Student: The target is the PDZ domain of the probable periplasmic serine endoprotease DegP-like from Buchnera aphidicola subsp. Baizongia pistaciae: IVELKQKIQSKIDSSVLCKLISGASLSNFRIHGQNKGICVNYVNNGTPAYRTGLRKNDIIFEVNKYQVSSLSNFQKVLKTKPLILVLHVKRGN

The starting binder is a nanobody: QVQLVESGGGLVQAGDSLTLSCAASGRTYPFPREGWFRQHPGKEREFVASISFVTDNTYYADSVKGRFTISRDDVKNMVYLQMNSLKPEDTAVYYCAAADSPYRPYRPEGYNYWGQGTQVTVSS

This is the structural model for those sequences.
């Protein structure tokens, strides 16, 4: 069993970097070794992420009019210090 | 209030290199996409190169692939076009452009803001 330590690290990244979406576990979504978005692994009830409408298995592909392929890309958007976040996700299919 | 200002144009010989710069002002947040277009005398603007903020994905017209490189400096809010192995057919007015949308990198209609242009002349 691998990955328990990875979940803690991913959660720290979410809550430390952006309070507006805290409470979600995020990871890179990879296809054929290429980052293709950000997967929502789970969302804790009663959190900003939950109230924003994020759900398990969403793939985030755009944040504030910027295409994102990875958590690193998401962090780059957050460095612009936006006042609001607008997330576009692929849900189902 | 958004202003794009190109610089670095001029007269060079075939085979030379030249770097164009585009300075953006009047905006709080980086543009999702920036690019370069050019206009030959008597012709419509044509796509040259484009770069996306965040992913740094780049797009090039076939006529410039391998010779031109687009890049950006996020700290200075600058976009550059490095033009190598210049040919007389590269002679044109070069325009910097920026978009509020990350999509449609190839067409002028996909861009919301334009600079005034800088002349590049390549003599044989």
């Amino acid at each position: 069993i691998v990955e328990l330590k990875q979940k803690i690290q991913s959660k720290i990244d979410s809550s430390v970097l952006c309070k507006l979406i805290s409470g979600a576990s995020l990871s890179n979504f990879r296809i054929h070794g290429q980052n293709k978005g950000i997967c929502v692994n789970y969302v804790n009830n009663g959190t900003p992420a939950y109230r924003t409408g994020l759900r398990k298995n969403d793939i985030i592909f755009e944040v504030n009019k910027y295409q994102v392929s990875s958590l690193s890309n998401f962090q780059k958007v957050l460095k612009t210090k936006p006042l609001i976040l607008v997330l576009h996700v692929k849900r189902g299919n | 209030q958004v202003q794009l200002v190109e610089s670095g144009g001029g007269l060079v010989q075939a085979g030379d290199s030249l770097t164009l710069s585009c300075a953006a002002s009047g905006r709080t947040y980086p543009f999702p996409r920036e690019g370069w277009f050019r206009q030959h005398p008597g012709k419509e603007r044509e796509f040259v190169a484009s770069i996306s903020f965040v992913t740094d994905n780049t797009y090039y017209a076939d006529s410039v692939k391998g010779r031109f490189t687009i890049s950006r400096d996020d700290v200075k809010n600058m976009v550059y076009l490095q033009m190598n192995s210049l040919k007389p057919e590269d002679t044109a007015v070069y325009y910097c452009a920026a978009a509020d949308s990350p999509y449609r990198p190839y067409r002028p209609e996909g861009y919301n803001y334009w600079g005034q242009g800088t002349q590049v002349t390549v003599s044989s």

Where do they meet?

Tutor: The site joins a target helix carrying Asn73, Lys76, Val77 and Thr80 with the strand residue Glu62 and loop residues including Lys65, Tyr66, Gln67 and Pro82. The binder brings Tyr29, Pro30 and Pro32 from CDR1, Phe53, Val54 and Asp56 from CDR2, Pro102 and Tyr103 from CDR3, and framework Asp74. Numbering is sequential along each chain, not an antibody scheme. All structures and binding outcomes here are computed rather than measured.

Student: What does Phe53Tyr/Tyr103Asp do to the starting binder, our baseline?

Tutor: Phe53 rests against the target's Tyr66, Lys76 and Thr80, while Tyr103 hydrogen-bonds to its Glu62 and touches Gln67. Predicted binding is greatly reduced. Tyr53 gains a backbone hydrogen bond to Lys76 but leaves Thr80, Asp103 finds no lasting partner, and CDR1 loses some packing. Either substitution could be responsible.

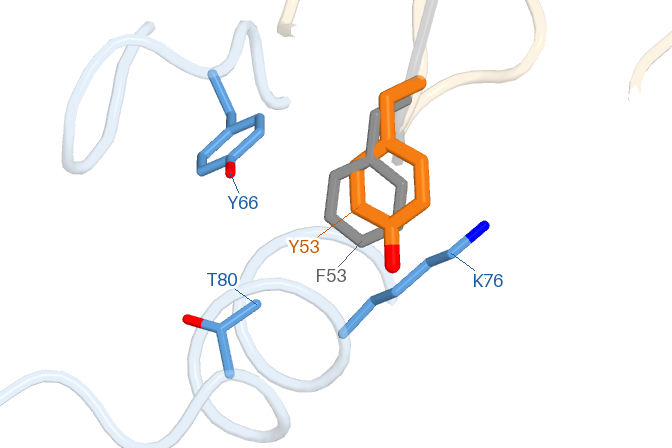
Phe53Tyr, with the old side chain gray, the new one orange, and target Tyr66, Lys76 and Thr80 blue. In every panel, a dashed line is a polar contact in that particular model; the discussion ignores those that don't recur across predictions.

Student: What about Val54Tyr?

Tutor: Val54 nestles among target Tyr66, Asn73 and Val77. This design is expected to be a far weaker binder. No reliable pose emerges, but a plausible inference is that the ring is too large for the space between loop and helix.

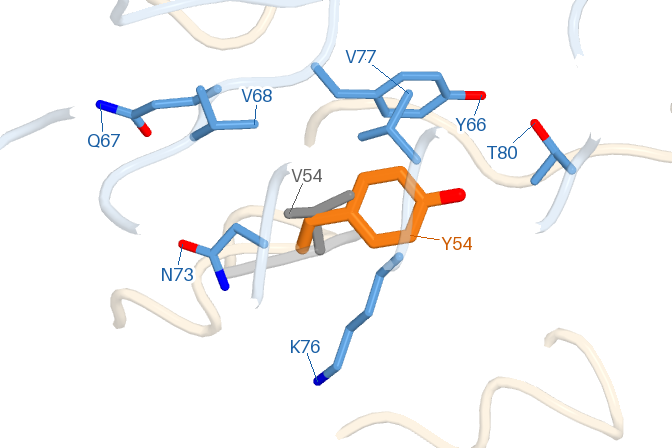
Val54Tyr beside target Tyr66, Asn73 and Val77.

Student: And Tyr103Asn?

Tutor: It replaces the ring that reaches target Glu62 and Gln67, and is computed to be strongly unfavorable. The binder's placement becomes uncertain. Asparagine can form hydrogen bonds, but may be too short to make this one.

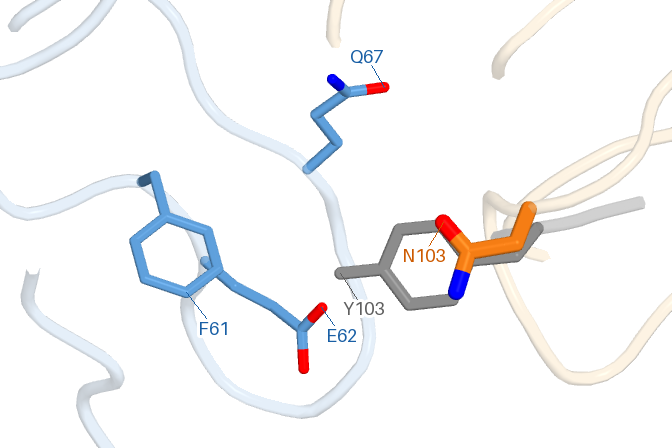
Tyr103Asn with target Phe61, Glu62 and Gln67.

Student: How does Phe53Tyr/Val54Ile fare?

Tutor: Both original residues lie against target Tyr66 and the helix. The design is predicted to bind worse. Ile54 adds contact with target Lys76 and a backbone hydrogen bond to Asn73, but Tyr53 leaves Tyr66. The pose shifts, rearranging CDR1 contacts and breaking binder Pro30's backbone hydrogen bond to Tyr66. Those losses may outweigh the gains, though this design cannot separate the substitutions.

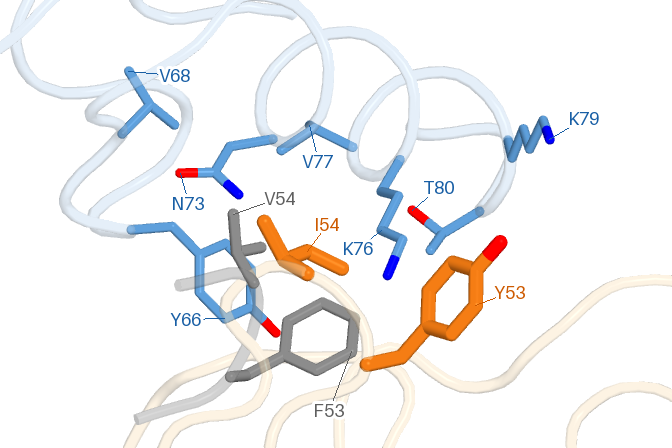
Phe53Tyr/Val54Ile near target Tyr66, Asn73, Lys76, Val77 and Thr80.

Student: What happens with Asp100Ile?

Tutor: Asp100, in CDR3, only grazes target Lys65. Predicted binding is essentially unchanged, so the starting design remains the baseline. Isoleucine is just as peripheral, which probably explains why trading a charge for a hydrocarbon matters so little.

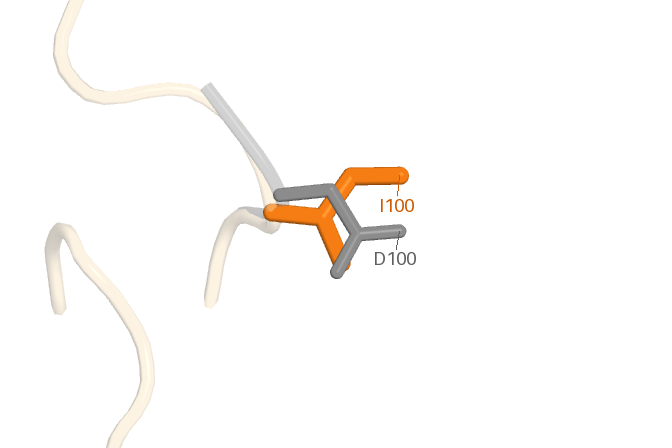
Asp100Ile, with no target residue close enough to be drawn.

Student: And Val54Tyr/Pro102Ala?

Tutor: Val54 sits between the target's Tyr66 and helix, and Pro102 lies against its Lys65 and Gln67. The design is predicted to bind much more weakly, and has no dependable pose. Val54Tyr does that alone, so we learn little about the alanine.

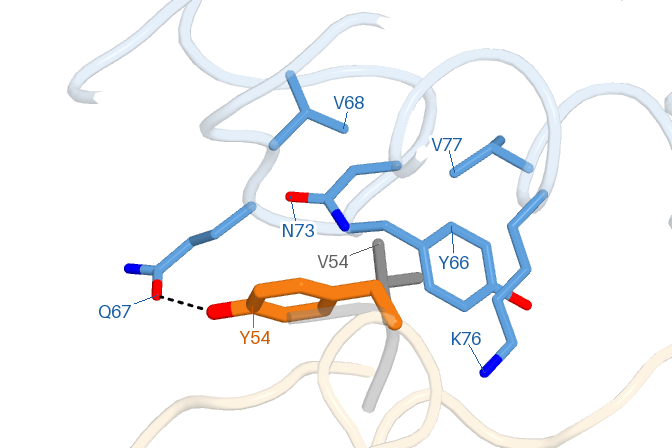
Val54Tyr among target Tyr66, Gln67, Asn73 and Val77.

Student: What comes of Asp56Glu/Asp100Asn?

Tutor: Asp56 forms a salt bridge with target Lys76, and Asp100 skims Lys65. Predicted binding is improved, and this becomes the baseline. Glu56 keeps the bridge, while Asn100 stays marginal. Glutamate's extra reach may suit the lysine, or removing the charge at 100 may help; the contacts do not settle it. In this baseline, binder Phe53 also makes a backbone hydrogen bond to Lys76, and target Gln67 lies against binder Thr55 rather than Tyr103.

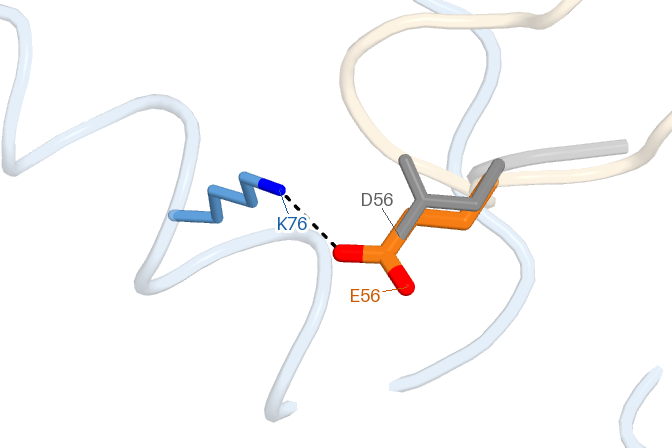
Asp56Glu with target Lys76.

Student: From there, what does Thr55Tyr/Tyr103Ala do?

Tutor: Thr55 touches target Gln67, and Tyr103 bonds to Glu62. The pair is computed to be highly unfavorable, and the binder cannot be placed with confidence. Alanine cannot supply that hydrogen bond, and a ring at 55 might crowd the target loop, but their shares are unknown.

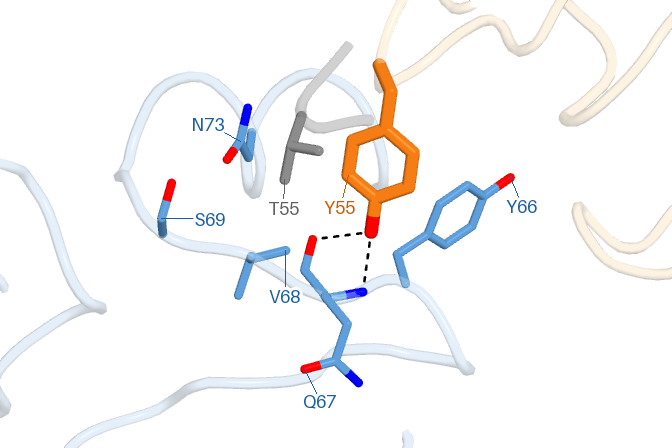
Thr55Tyr beside target Gln67, Val68 and Ser69.

Student: What about Pro30Ser/Pro102Leu?

Tutor: Pro30 touches target Thr80 and hydrogen-bonds through its backbone to Tyr66, while Pro102 meets Lys65 and Gln67. Predicted binding is sharply reduced, with no trustworthy pose. Proline restricts backbone motion, so either substitution may loosen a loop shape that fits the site.

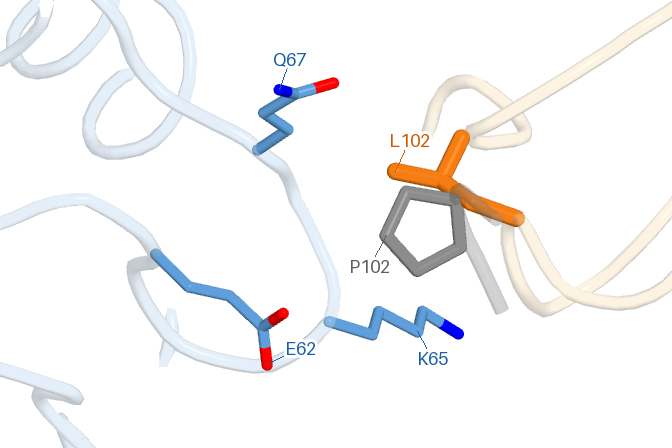
Pro102Leu with target Glu62, Lys65 and Gln67.

Student: Tyr29Phe/Phe53Tyr removes one hydroxyl and adds another. What follows?

Tutor: Tyr29 leans on target Thr80 and Pro82, and Phe53 on Tyr66, Lys76 and Thr80. This is expected to be a weaker binder. Phe29 merely brushes Tyr66, and binder Tyr53 and Pro30 are both out of contact with Thr80. Uncovering that end of the helix is a likely cost, whichever substitution causes it.

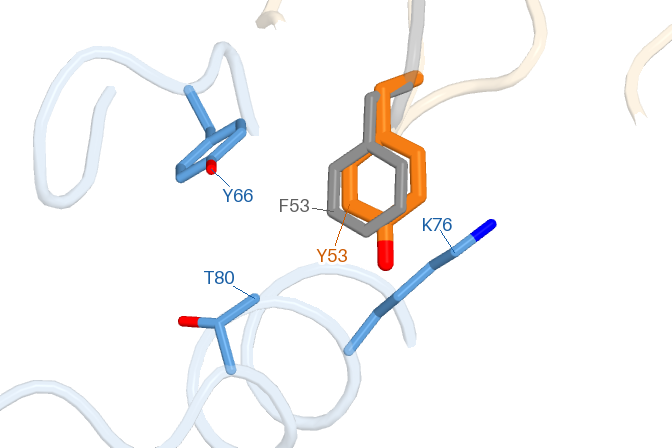
Phe53Tyr near target Tyr66, Lys76 and Thr80.

Student: How about Val54Gln/Pro102Thr?

Tutor: The valine contacts target Tyr66, Asn73 and Val77, and the proline Lys65 and Gln67. The design is predicted to bind far worse. Both new residues hydrogen-bond to Gln67, and the Gln54 backbone bonds to Asn73. However, their contacts with Val77 and Lys65 go, as do binder Thr55's packing and Tyr103's bond to Glu62. New hydrogen bonds may not repay those losses, since polar groups must shed water to make them.

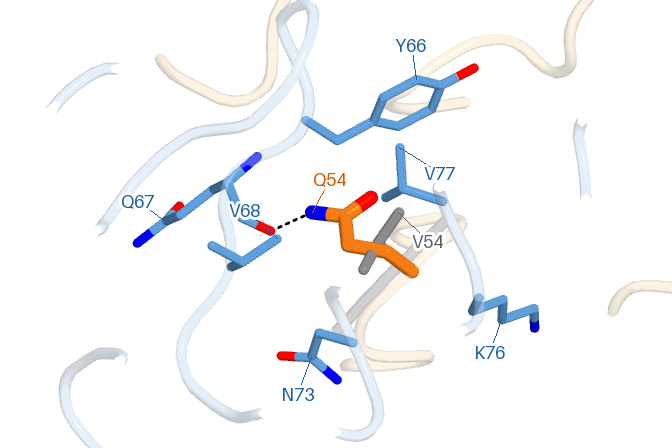
Val54Gln among target Tyr66, Gln67, Asn73 and Val77.

Student: And Phe53Glu?

Tutor: The phenyl ring spans target Tyr66, Lys76 and Thr80. Replacing it is computed to be very unfavorable, and leaves the pose unresolved. Despite the nearby lysine, this spot seems to suit a nonpolar surface, which can lie along both the tyrosine ring and the lysine's carbon chain.

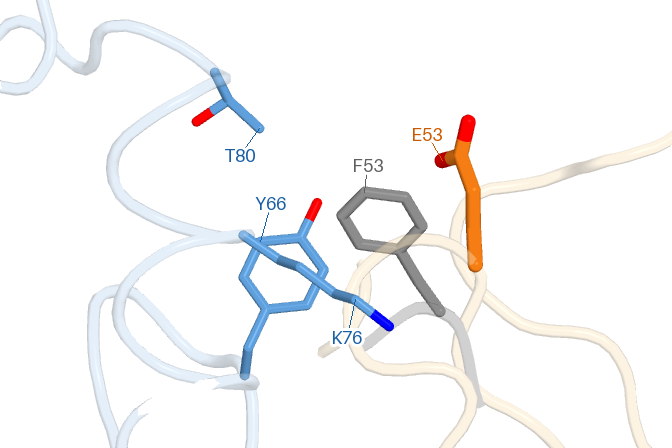
Phe53Glu with target Tyr66, Lys76 and Thr80.

Student: What does Val54Tyr/Tyr103His give?

Tutor: Val54 tucks against the target's Tyr66 and helix, and Tyr103 reaches its Glu62. Predicted binding is greatly reduced, without a convincing pose. Tyrosine at 54 could account for that, so histidine cannot be judged separately.

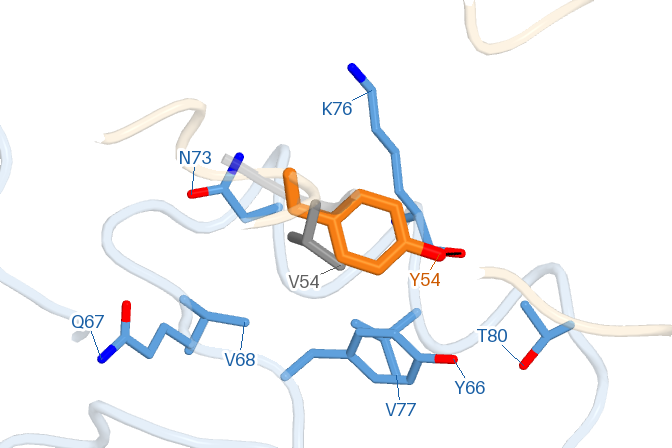
Val54Tyr near target Tyr66, Asn73, Lys76 and Val77.

Student: What about Tyr29Met?

Tutor: Tyr29 covers target Thr80 and Pro82. The design is predicted to bind much more weakly. Methionine keeps Thr80 but misses Pro82. Aromatic rings often stack well on proline, and a flexible chain may be a poor stand-in.

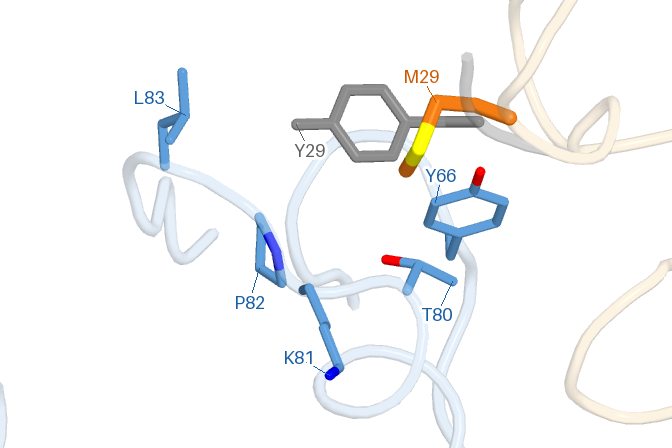
Tyr29Met beside target Thr80, Lys81 and Pro82.

Student: And Tyr103Asp by itself?

Tutor: It removes the hydroxyl that bonds to target Glu62, and is expected to give a far weaker binder. Asp103 makes no stable contact, binder Pro32 and Pro102 lose target Lys65, and binder Thr55 loses Gln67. Charge repulsion from Glu62 may contribute, but neutral asparagine is also computed to be unfavorable, so lost reach and ring shape are the likelier shared explanation.

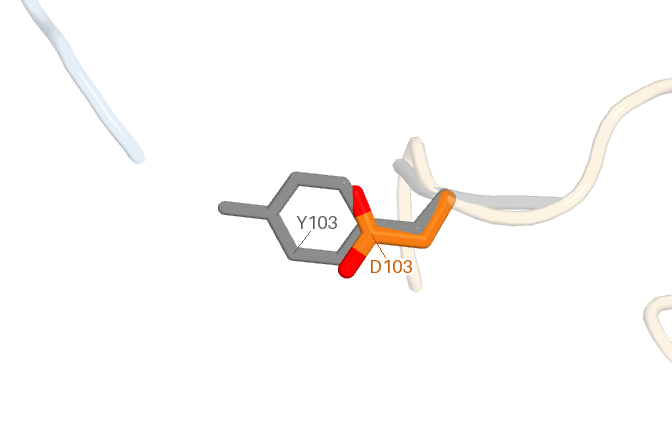
Tyr103Asp, with the old binder laid onto the new pose and no target residue near enough to draw.

Student: How does Tyr29Glu/Glu56Tyr turn out?

Tutor: Tyr29 lies on target Thr80 and Pro82, while Glu56 pairs with Lys76. Predicted binding is severely reduced. Glu29 hardly reaches Tyr66, and Tyr56 only grazes Lys76. Binder Phe53's backbone hydrogen bond and Thr55's packing disappear too. Losing the ring contact and the salt bridge could both contribute.

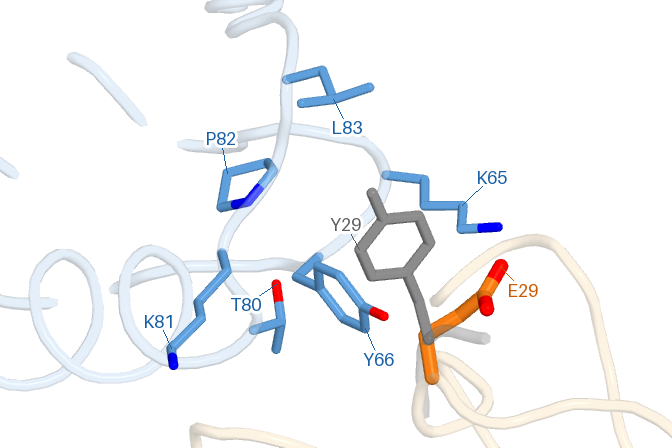
Tyr29Glu with target Tyr66, Thr80 and Pro82.

Student: What about Val54Ile by itself?

Tutor: Valine touches target Tyr66, Asn73 and Val77. The design is predicted to bind more tightly and becomes the baseline. Isoleucine keeps those contacts, reaches Lys76 and adds a backbone hydrogen bond to Asn73. One extra carbon probably fills spare room without tyrosine's bulk or glutamine's polarity. This points to Tyr53 as the burden in Phe53Tyr/Val54Ile, although the baselines differ.

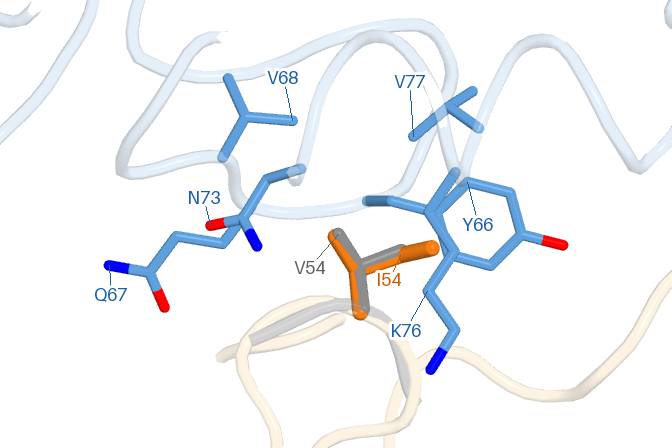
Val54Ile among target Tyr66, Asn73, Lys76 and Val77.

Student: And Phe53Tyr/Tyr103Gln?

Tutor: Phe53 sits on target Tyr66, Lys76 and Thr80, and Tyr103 bonds to Glu62. The design is predicted to bind far worse. Its pose is too uncertain to read contacts from, though the outcome agrees with the other designs that alter either ring.

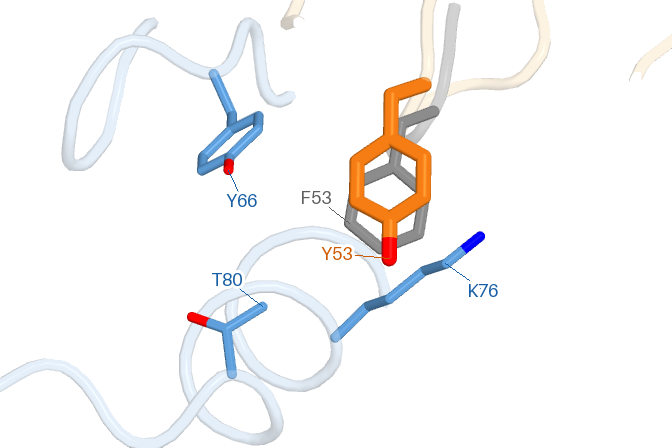
Phe53Tyr alongside target Tyr66, Lys76 and Thr80.

Student: Which design comes out best overall?

Tutor: The one carrying Val54Ile/Asp56Glu/Asp100Asn. It is predicted to bind better than the start, with moderate confidence in its modelled interface. Its sequence is: QVQLVESGGGLVQAGDSLTLSCAASGRTYPFPREGWFRQHPGKEREFVASISFITENTYYADSVKGRFTISRDDVKNMVYLQMNSLKPEDTAVYYCAAANSPYRPYRPEGYNYWGQGTQVTVSS

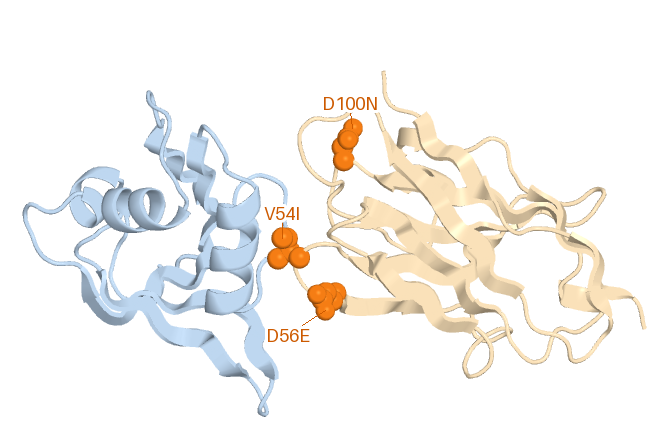
The whole final complex, with the target pale blue, the binder pale orange, and Val54Ile, Asp56Glu and Asp100Asn as orange spheres.

Student: So what does this target want from a binder?

Tutor: The predictions favor a nonpolar CDR2 core against target Tyr66 and the helix, with phenylalanine at binder position 53 and a medium-sized branched side chain, preferably isoleucine, at 54. Beside that core, they favor acidic partners for target Lys76. Binder Glu56 and Asp74 supply these, although the benefit of Glu56 is not separated from that of Asn100, and Asp74 is never varied.

On the flanks, they favor binder Tyr29 over target Thr80 and Pro82, and binder Tyr103 reaching target Glu62. The binder's prolines at 30, 32 and 102 line the target loop from Lys65 to Gln67 and seem worth keeping, though none is changed alone. Position 100 appears tolerant.

The predictions argue against a bulky or polar residue at 54, an acid at 53, and replacing either flanking tyrosine. Even tyrosine at 53 is suspect, though it appears only alongside other substitutions. What they favor is a modest extension that preserves the existing packing and charge pairing.